# Shaping a nanobody against a lysine-rich face of a DUF4325 protein

A surface of lysines, short polar side chains and exposed backbone is awkward to bind. Water already satisfies its polar groups, so a binder must replace the hydrogen bonds it displaces while finding enough nonpolar surface to bury. That was the problem posed by the target here, a DUF4325 domain-containing protein from Methanobrevibacter.

Target sequence: MKVKEIKIEKEIYKKLGMRESAESFFKNLDNDVPTIIIDFDNVEFMSRSFAQEYIYQKTQRKNKIEETNMSKFVKSMYDVVCNDYKKHLTNL

Starting nanobody: QVQLVESGGGSVQAGGSLRLSCAASGSIYIFNNMAWFRQAPGKGREGVAVIGDSTKYADAVKGRFTISQDNAKNTLYLQMNSLKPEDTAMYYCAATPPNLPVPVNFNPGDYAYWGQGTQVTVSS

Structure prediction before any mutation:
């Protein structure tokens, strides 16, 4: 089973602030591998709007997306947005 | 996009067994949770079994039903043993959105994809 690892800091920046950057990142992401590991090493910050688009894009994929090396600060924002997404899913 | 199709339903006498299958049109390993729900005539839809990071069963089926999946065949299963008349219902296969890290649960609103259902009838 093929696994591809991508350092998101190298693809975007150490501060993940823009919704459009998340959208762009996923547009360039490989569709032909079963699993992509997105490595958050050296990422210092993730805004709510970036996280919202990131989570949305993950749910649209046909391949498995896994994250590694999120800092405590970045993980905290990621978790908040995942919870918010679940609440809005139930109200769709 | 993802299609789920149930099969294996039918009529059986109490004490019998059935195995339900849910074939997916794509890879099922991308879903954090897959589940079986059921709806009896005149009643609401209820969760039966869910498989994700752990496995959960409704109290009414615990010890009699077993949920499992085969990632190579993109198929979810429900083995139903010691069937009772109260198990009579339309059984539905469901999946949460891909890559959404949610705990196992029986909230129908968390499930984005649903099959058409397969009827199970258990006679006395």

Numbering runs sequentially along each chain rather than by an antibody scheme. Every structure and outcome below is a computational prediction, and none has been checked by experiment.

The starting nanobody used two loops. CDR1 lay against target P34 and K62 to K64, while CDR3 reached from target I65 across the helical surface bearing K58, T59, Y85 and K86. Each design added mutations to the running best, initially this starting nanobody.

## Design 1: N32D

Binder N32, in CDR1, only grazed target K64. Under N32D, predicted affinity fell sharply, and the mutation was dropped. No reliable complex emerged. So faint a contact does not explain the loss; perhaps the asparagine helped shape its own loop.

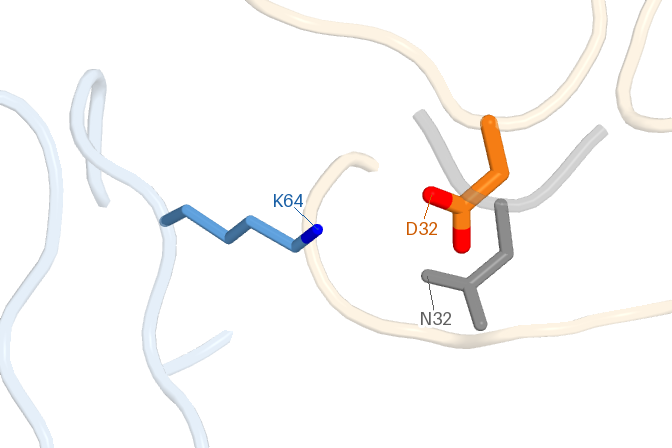
N32D near target K64, with the old side chain gray, the new one orange and target residues blue. Dashes in these pictures mark polar contacts in a single prediction; the description keeps to bonds found in a majority of the models.

## Design 2: P101I, V102S, D110F

In CDR3, P101 rested on target Y78 and C82, V102 lay against K86, and D110 skimmed K86, L89 and T90. With all three replaced, affinity was expected to decrease greatly, and the starting design stayed. The binder had no dependable placement. Losing proline's rigidity or valine's nonpolar contact could have mattered, but the mutations were not separated.

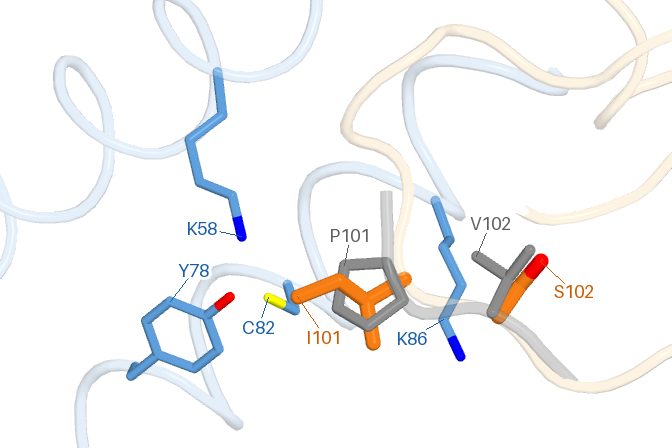
P101I and V102S laid onto the earlier pose, with target K58, Y78, C82 and K86.

## Design 3: Y29Q

Y29, in CDR1, hydrogen-bonded to the backbone of target P34, lay against P34 and K64, and bonded to K64 through its own backbone. Here Y29Q kept predicted binding about steady and was not adopted. Glutamine merely brushed K64, so the tyrosine's contacts apparently brought little net benefit.

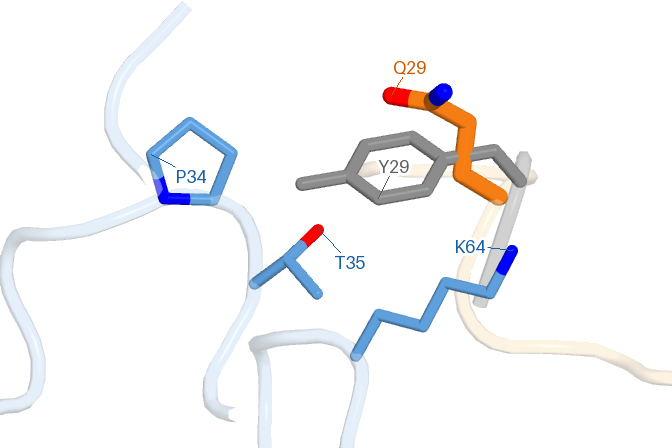
Y29Q beside target P34, T35 and K64.

## Design 4: S27Y, Y29Q, I30R

In CDR1, S27 had no lasting contact, Y29 engaged target P34 and K64, and I30 lay against K62 and N63. These mutations put predicted binding far above the running best, and all three were carried forward.

Y27 spread over target D32, V33, P34 and N63, hydrogen-bonded to the D32 backbone, and paired backbone to backbone with K62. R30 kept the isoleucine's contacts and added a bond to the target R61 backbone, while Q29 rested on K64. In CDR3, L100 and P101 took over target K86 from V102, and L100 left T59. Since Y29Q alone had been neutral, the gain probably came from the ring covering the target loop, the arginine reaching its backbone, or both.

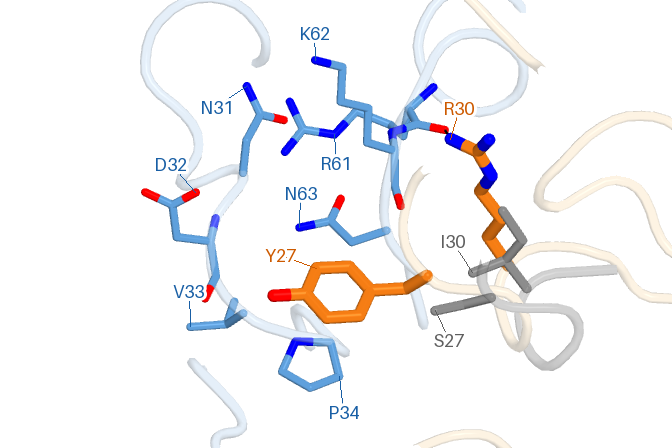
I30R and S27Y against target N31 to P34 and R61 to N63.

## Design 5: G26L, P98F, N99F

G26 in CDR1 grazed target K62, and P98 in CDR3 sat on T59. Binder N99 nestled against target K58, K64 and I65, hydrogen-bonding to the backbone of K58, N63 and I65. After these mutations the binder was predicted to bind much more loosely, and they were discarded. No convincing complex formed. Phenylalanine cannot make asparagine's hydrogen bonds, and three bulkier residues may also have caused crowding.

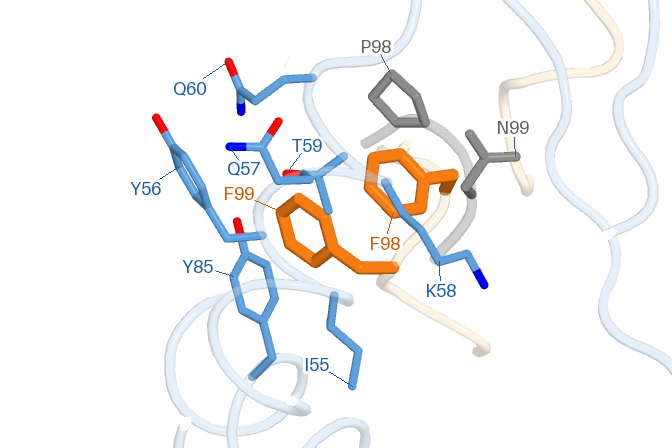
N99F and P98F laid onto the earlier pose, with target I55 to Q60 and Y85.

## Design 6: G109S

G109, in CDR3, made only glancing contact with target L89. If G109S were made, the prediction ran, binding would be essentially untouched, so glycine stayed. Serine's contact with L89 was just as faint, suggesting a peripheral position with room for a small side chain.

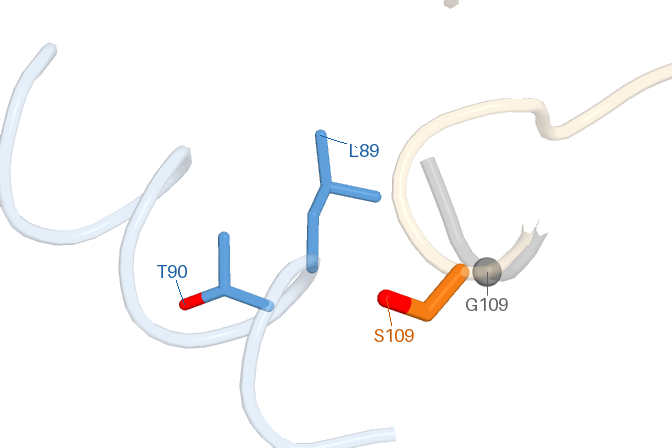
G109S near target L89 and T90.

## Design 7: Y27S, Q29F, D53S

Y27 covered target D32 to P34 and N63, Q29 rested on K64, and D53 in CDR2 had no stable contact. Under these mutations, computed affinity went down steeply, and none was kept. The binder's position became uncertain. Removing the ring at 27 was a plausible cause, though the other changes could have contributed.

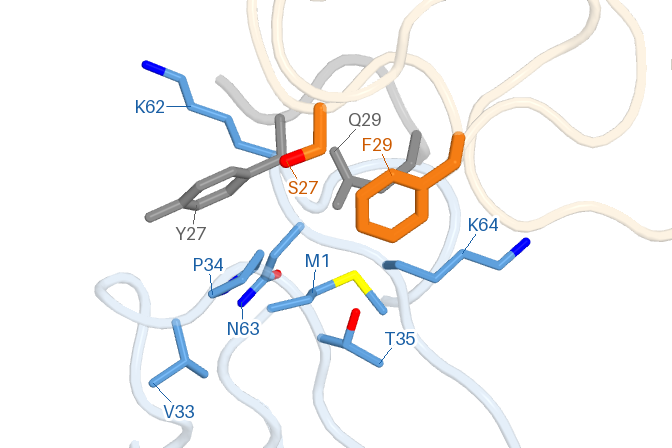
Y27S and Q29F with target V33 to T35 and K62 to N63.

## Design 8: P97V

P97, in CDR3, lay against target L89. With P97V, affinity was expected to increase, and this design became the running best. Valine touched both L89 and T59, and binder L100 shifted from target K86 to T59. The branched nonpolar side chain probably fitted better between the target's leucine and threonine methyl groups, although releasing the proline's backbone constraint may also have helped.

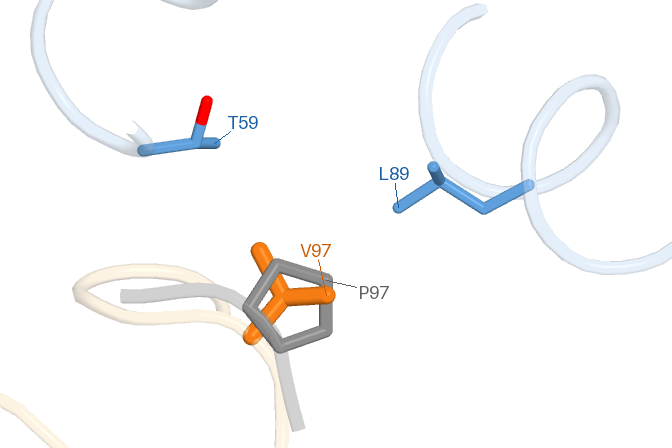
P97V with target T59 and L89.

## Design 9: Y27S

Y27 lay across target D32, V33, P34 and N63, bonding to the backbone of D32 and K62. Here Y27S alone lowered predicted binding greatly, so tyrosine stayed. Serine preserved only the backbone pairing with K62. Binder R30 also lost target N63, and L100 moved from T59 to C82 and K86. This isolated the tyrosine side chain as important, probably for both its broad ring and its hydroxyl.

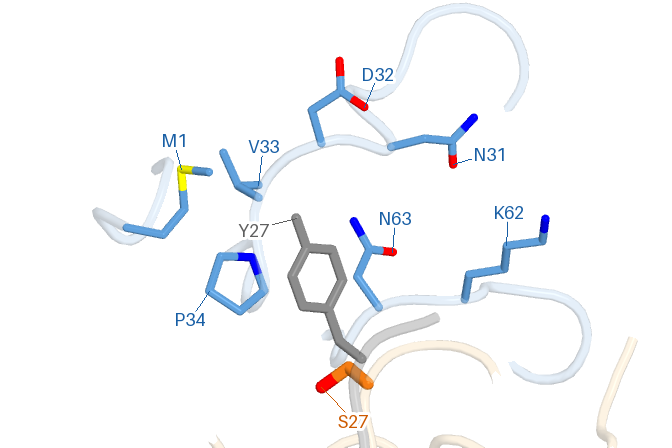
Y27S with target N31 to P34, K62 and N63.

## Design 10: V97P, N99D, P101V

V97 touched target T59 and L89, N99 bonded to the backbone of K58, N63 and I65, and P101 lay against K86, bonding to it through its backbone. This trio left modelled binding far below the running best and was set aside. No trustworthy arrangement was found. V97P reversed an earlier gain, and the other two may have disturbed the loop's hydrogen bonds and shape.

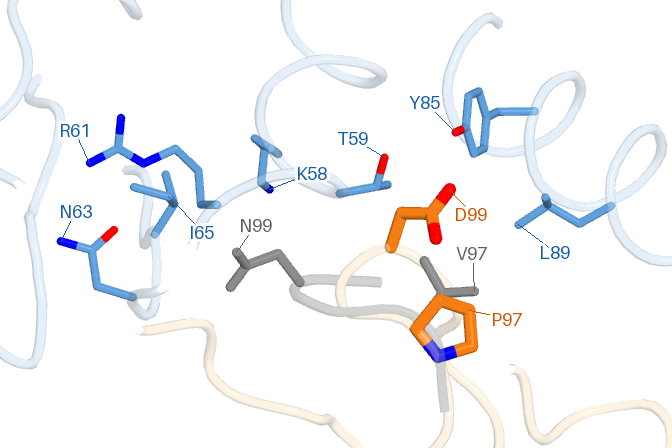
N99D and V97P laid onto the earlier pose, with target K58, T59, N63, I65 and L89.

## Design 11: Y27H, P98A, N99D

Y27 covered the target loop around V33, P98 sat on T59, and N99 held the backbone of K58, N63 and I65. After these mutations, predicted binding was much looser, and the running best stood. The complex could not be modelled with confidence. A smaller ring and the loss of an amide were both suspects, leaving the effect of P98A unreadable.

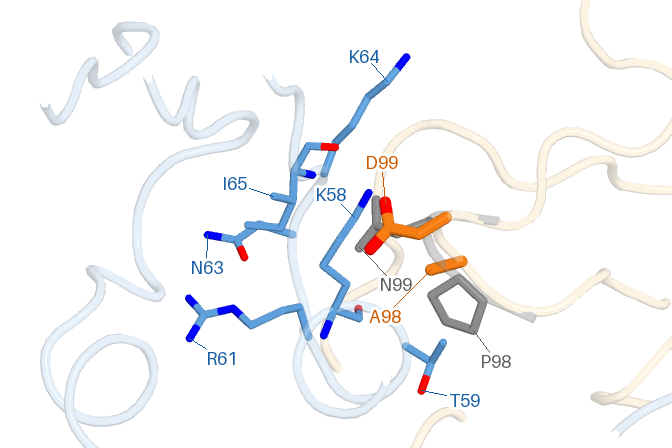
N99D and P98A laid onto the earlier pose, with target K58, T59 and N63 to I65.

## Design 12: Y27D, R30K, P98Q

Y27 lay on target D32 to P34, R30 touched K62 and N63 and bonded to the R61 backbone, and P98 met T59. If all three were changed, binding would probably be badly compromised, so none was adopted. The prediction settled on no clear pose. Aspartate removed the ring and would bring negative charge near target D32, while lysine offers fewer hydrogen-bond donors than arginine; either might have contributed.

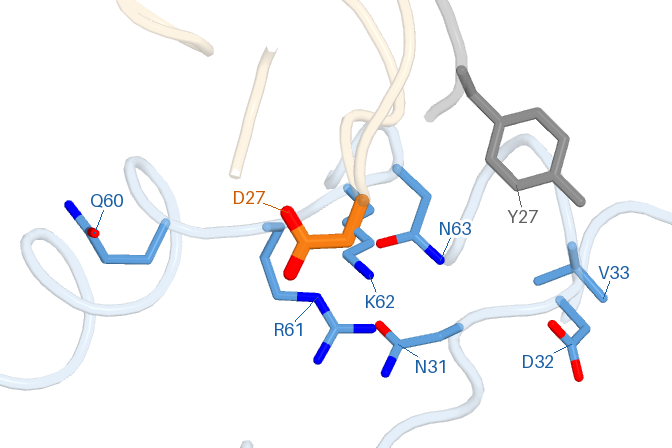
Y27D laid onto the earlier pose, with target N31 to V33 and Q60 to N63.

## Design 13: Q29N, P98A, Y113H

Q29 rested on target K64 and P98 on T59, while Y113 in CDR3 had no persistent contact. Under these mutations, predicted affinity went up, and all three entered the running best.

N29 kept K64 and added hydrogen bonds to target T35 and the P34 backbone. A98 still touched T59, and H113 stayed clear of the target. Binder R30 gained target K64, and L100 swapped T59 for K86. The shorter amide at 29 offered the most visible explanation, but no design isolated it.

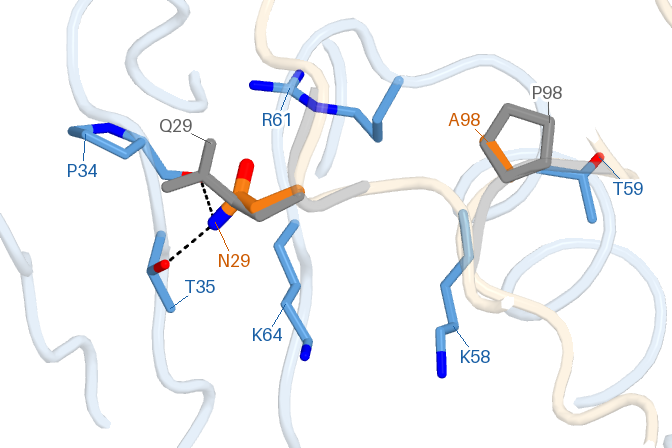
Q29N and P98A with target P34, T35, T59 and K64.

## Design 14: G26D, N99Y, L100W

G26 brushed target K62, N99 bonded to the backbone of K58, N63 and I65, and L100 lay against Y85 and K86. With these three replaced, affinity was expected to decrease sharply, and they were left behind. No reliable binding mode appeared. Two adjacent large rings probably fitted poorly where asparagine and leucine had been, though G26D may have shared responsibility.

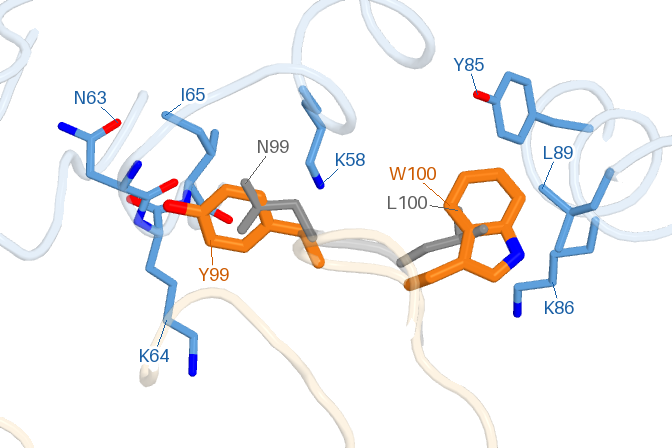
L100W and N99Y laid onto the earlier pose, with target K58, N63 to I65, Y85 and K86.

## Design 15: Y27I, R30Y, N99E

Y27, R30 and N99 all hydrogen-bonded to target backbone, at D32, at R61, and at K58, N63 and I65 respectively. Here the mutations lowered computed binding steeply, and the running best was unchanged. The binder found no convincing placement. Each change altered a hydrogen-bonding group, so the loss could not be assigned to one.

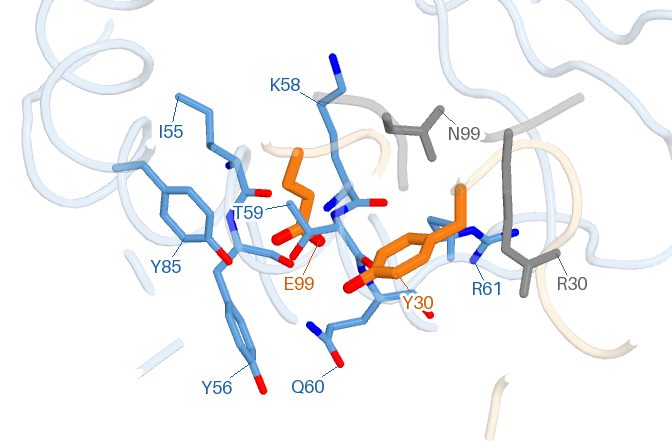
N99E and R30Y laid onto the earlier pose, with target K58 to R61 and Y85.

## Design 16: N99D

N99 sat among target K58, K64 and I65, bonding to the backbone of K58, N63 and I65. N99D alone put predicted binding far below the running best, so asparagine stayed. The complex lost any dependable pose.

Aspartate is nearly the same shape and might seem suited to the nearby lysines. However, it lacks the amide NH2, which probably donated hydrogen bonds to backbone carbonyls; a carboxylate would repel those oxygens. This mutation could by itself have accounted for designs 10 and 11.

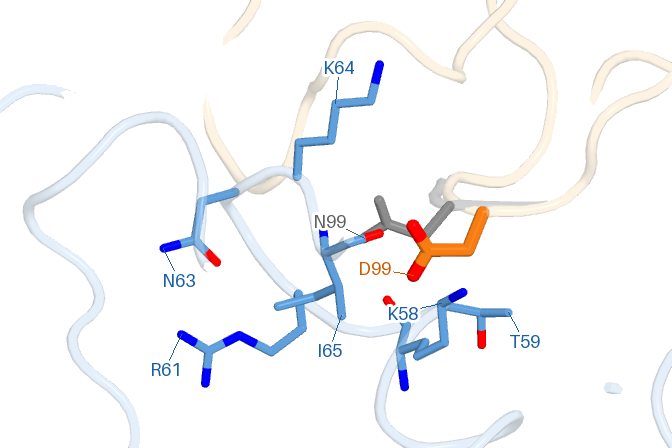
N99D laid onto the earlier pose, with target K58, R61 and N63 to I65.

## Design 17: N29Q, N99Q, L100M

N29 bonded to target P34 and T35, N99 held the backbone of K58, N63 and I65, and L100 touched Y85 and K86. After these mutations the binder was expected to bind far more weakly, and they were not kept. Its placement was again uncertain. Glutamine retains the amide but adds a methylene, so reach may have mattered as well as chemistry, although L100M was not tested separately.

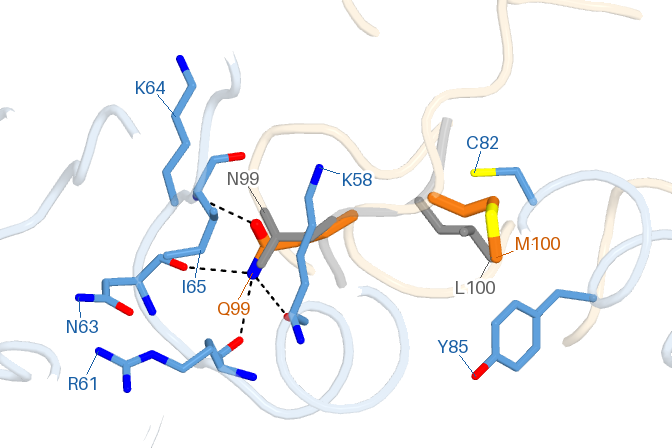
N99Q and L100M with target K58, N63 to I65, C82 and Y85.

## Design 18: Y27M, N29Q, V97Q

Y27 covered target D32 to P34 and N63, N29 bonded to P34 and T35, and V97 touched T59 and L89. If these mutations were made, binding would probably be severely compromised, so the running best remained.

M27 kept only P34 and N63, Q29 only K64, and Q97 still met T59 and L89. CDR3 shifted, with A98 leaving target T59 and V102 replacing P101 against K86. The vanished hydrogen bonds at 27 and 29 probably contributed, as might the polar side chain at 97.

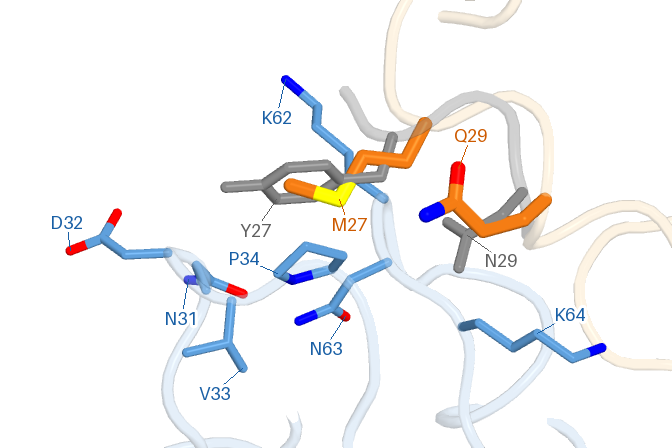
Y27M and N29Q with target N31 to P34 and K62 to K64.

## What this target asks of a binder

The overall best was design 13, predicted to bind far better than the start through a confidently modelled interface. It carried S27Y, Y29N, I30R, P97V, P98A and Y113H.

Final nanobody: QVQLVESGGGSVQAGGSLRLSCAASGYINRFNNMAWFRQAPGKGREGVAVIGDSTKYADAVKGRFTISQDNAKNTLYLQMNSLKPEDTAMYYCAATVANLPVPVNFNPGDYAHWGQGTQVTVSS

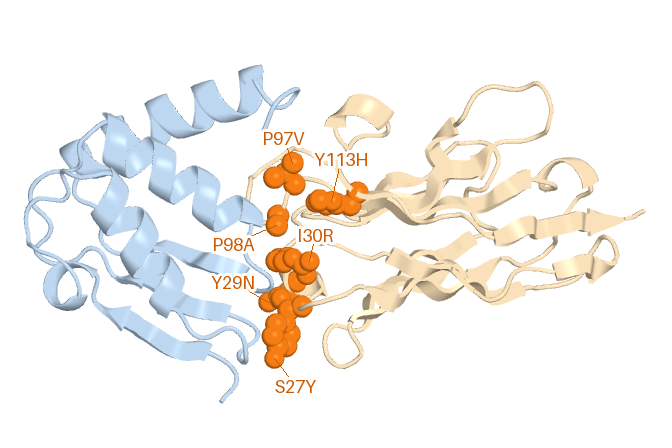
The final complex, with the target pale blue, the binder pale orange and side chains that differ from the start as orange spheres.

The predictions favored hydrogen bonds to the target's exposed backbone, supported by nonpolar contact. Single mutations gave the firmest evidence: asparagine at binder 99 for the backbone of target K58, N63 and I65; tyrosine at 27 to cover target D32 to P34; and valine at 97 against target T59 and L89.

With less certainty, they favored a short amide at 29 for target P34 and T35, arginine at 30 along target R61 to K64, and a compact residue at 98 on target T59. Binder L100 and P101 supplied nonpolar contact around target Y85 and K86, and were only ever replaced alongside other mutations.

The predictions argued against removing the tyrosine at 27 or replacing the asparagine at 99. Nearby lysines were no sufficient reason to add acids, since N32D and N99D each sharply reduced predicted binding on its own.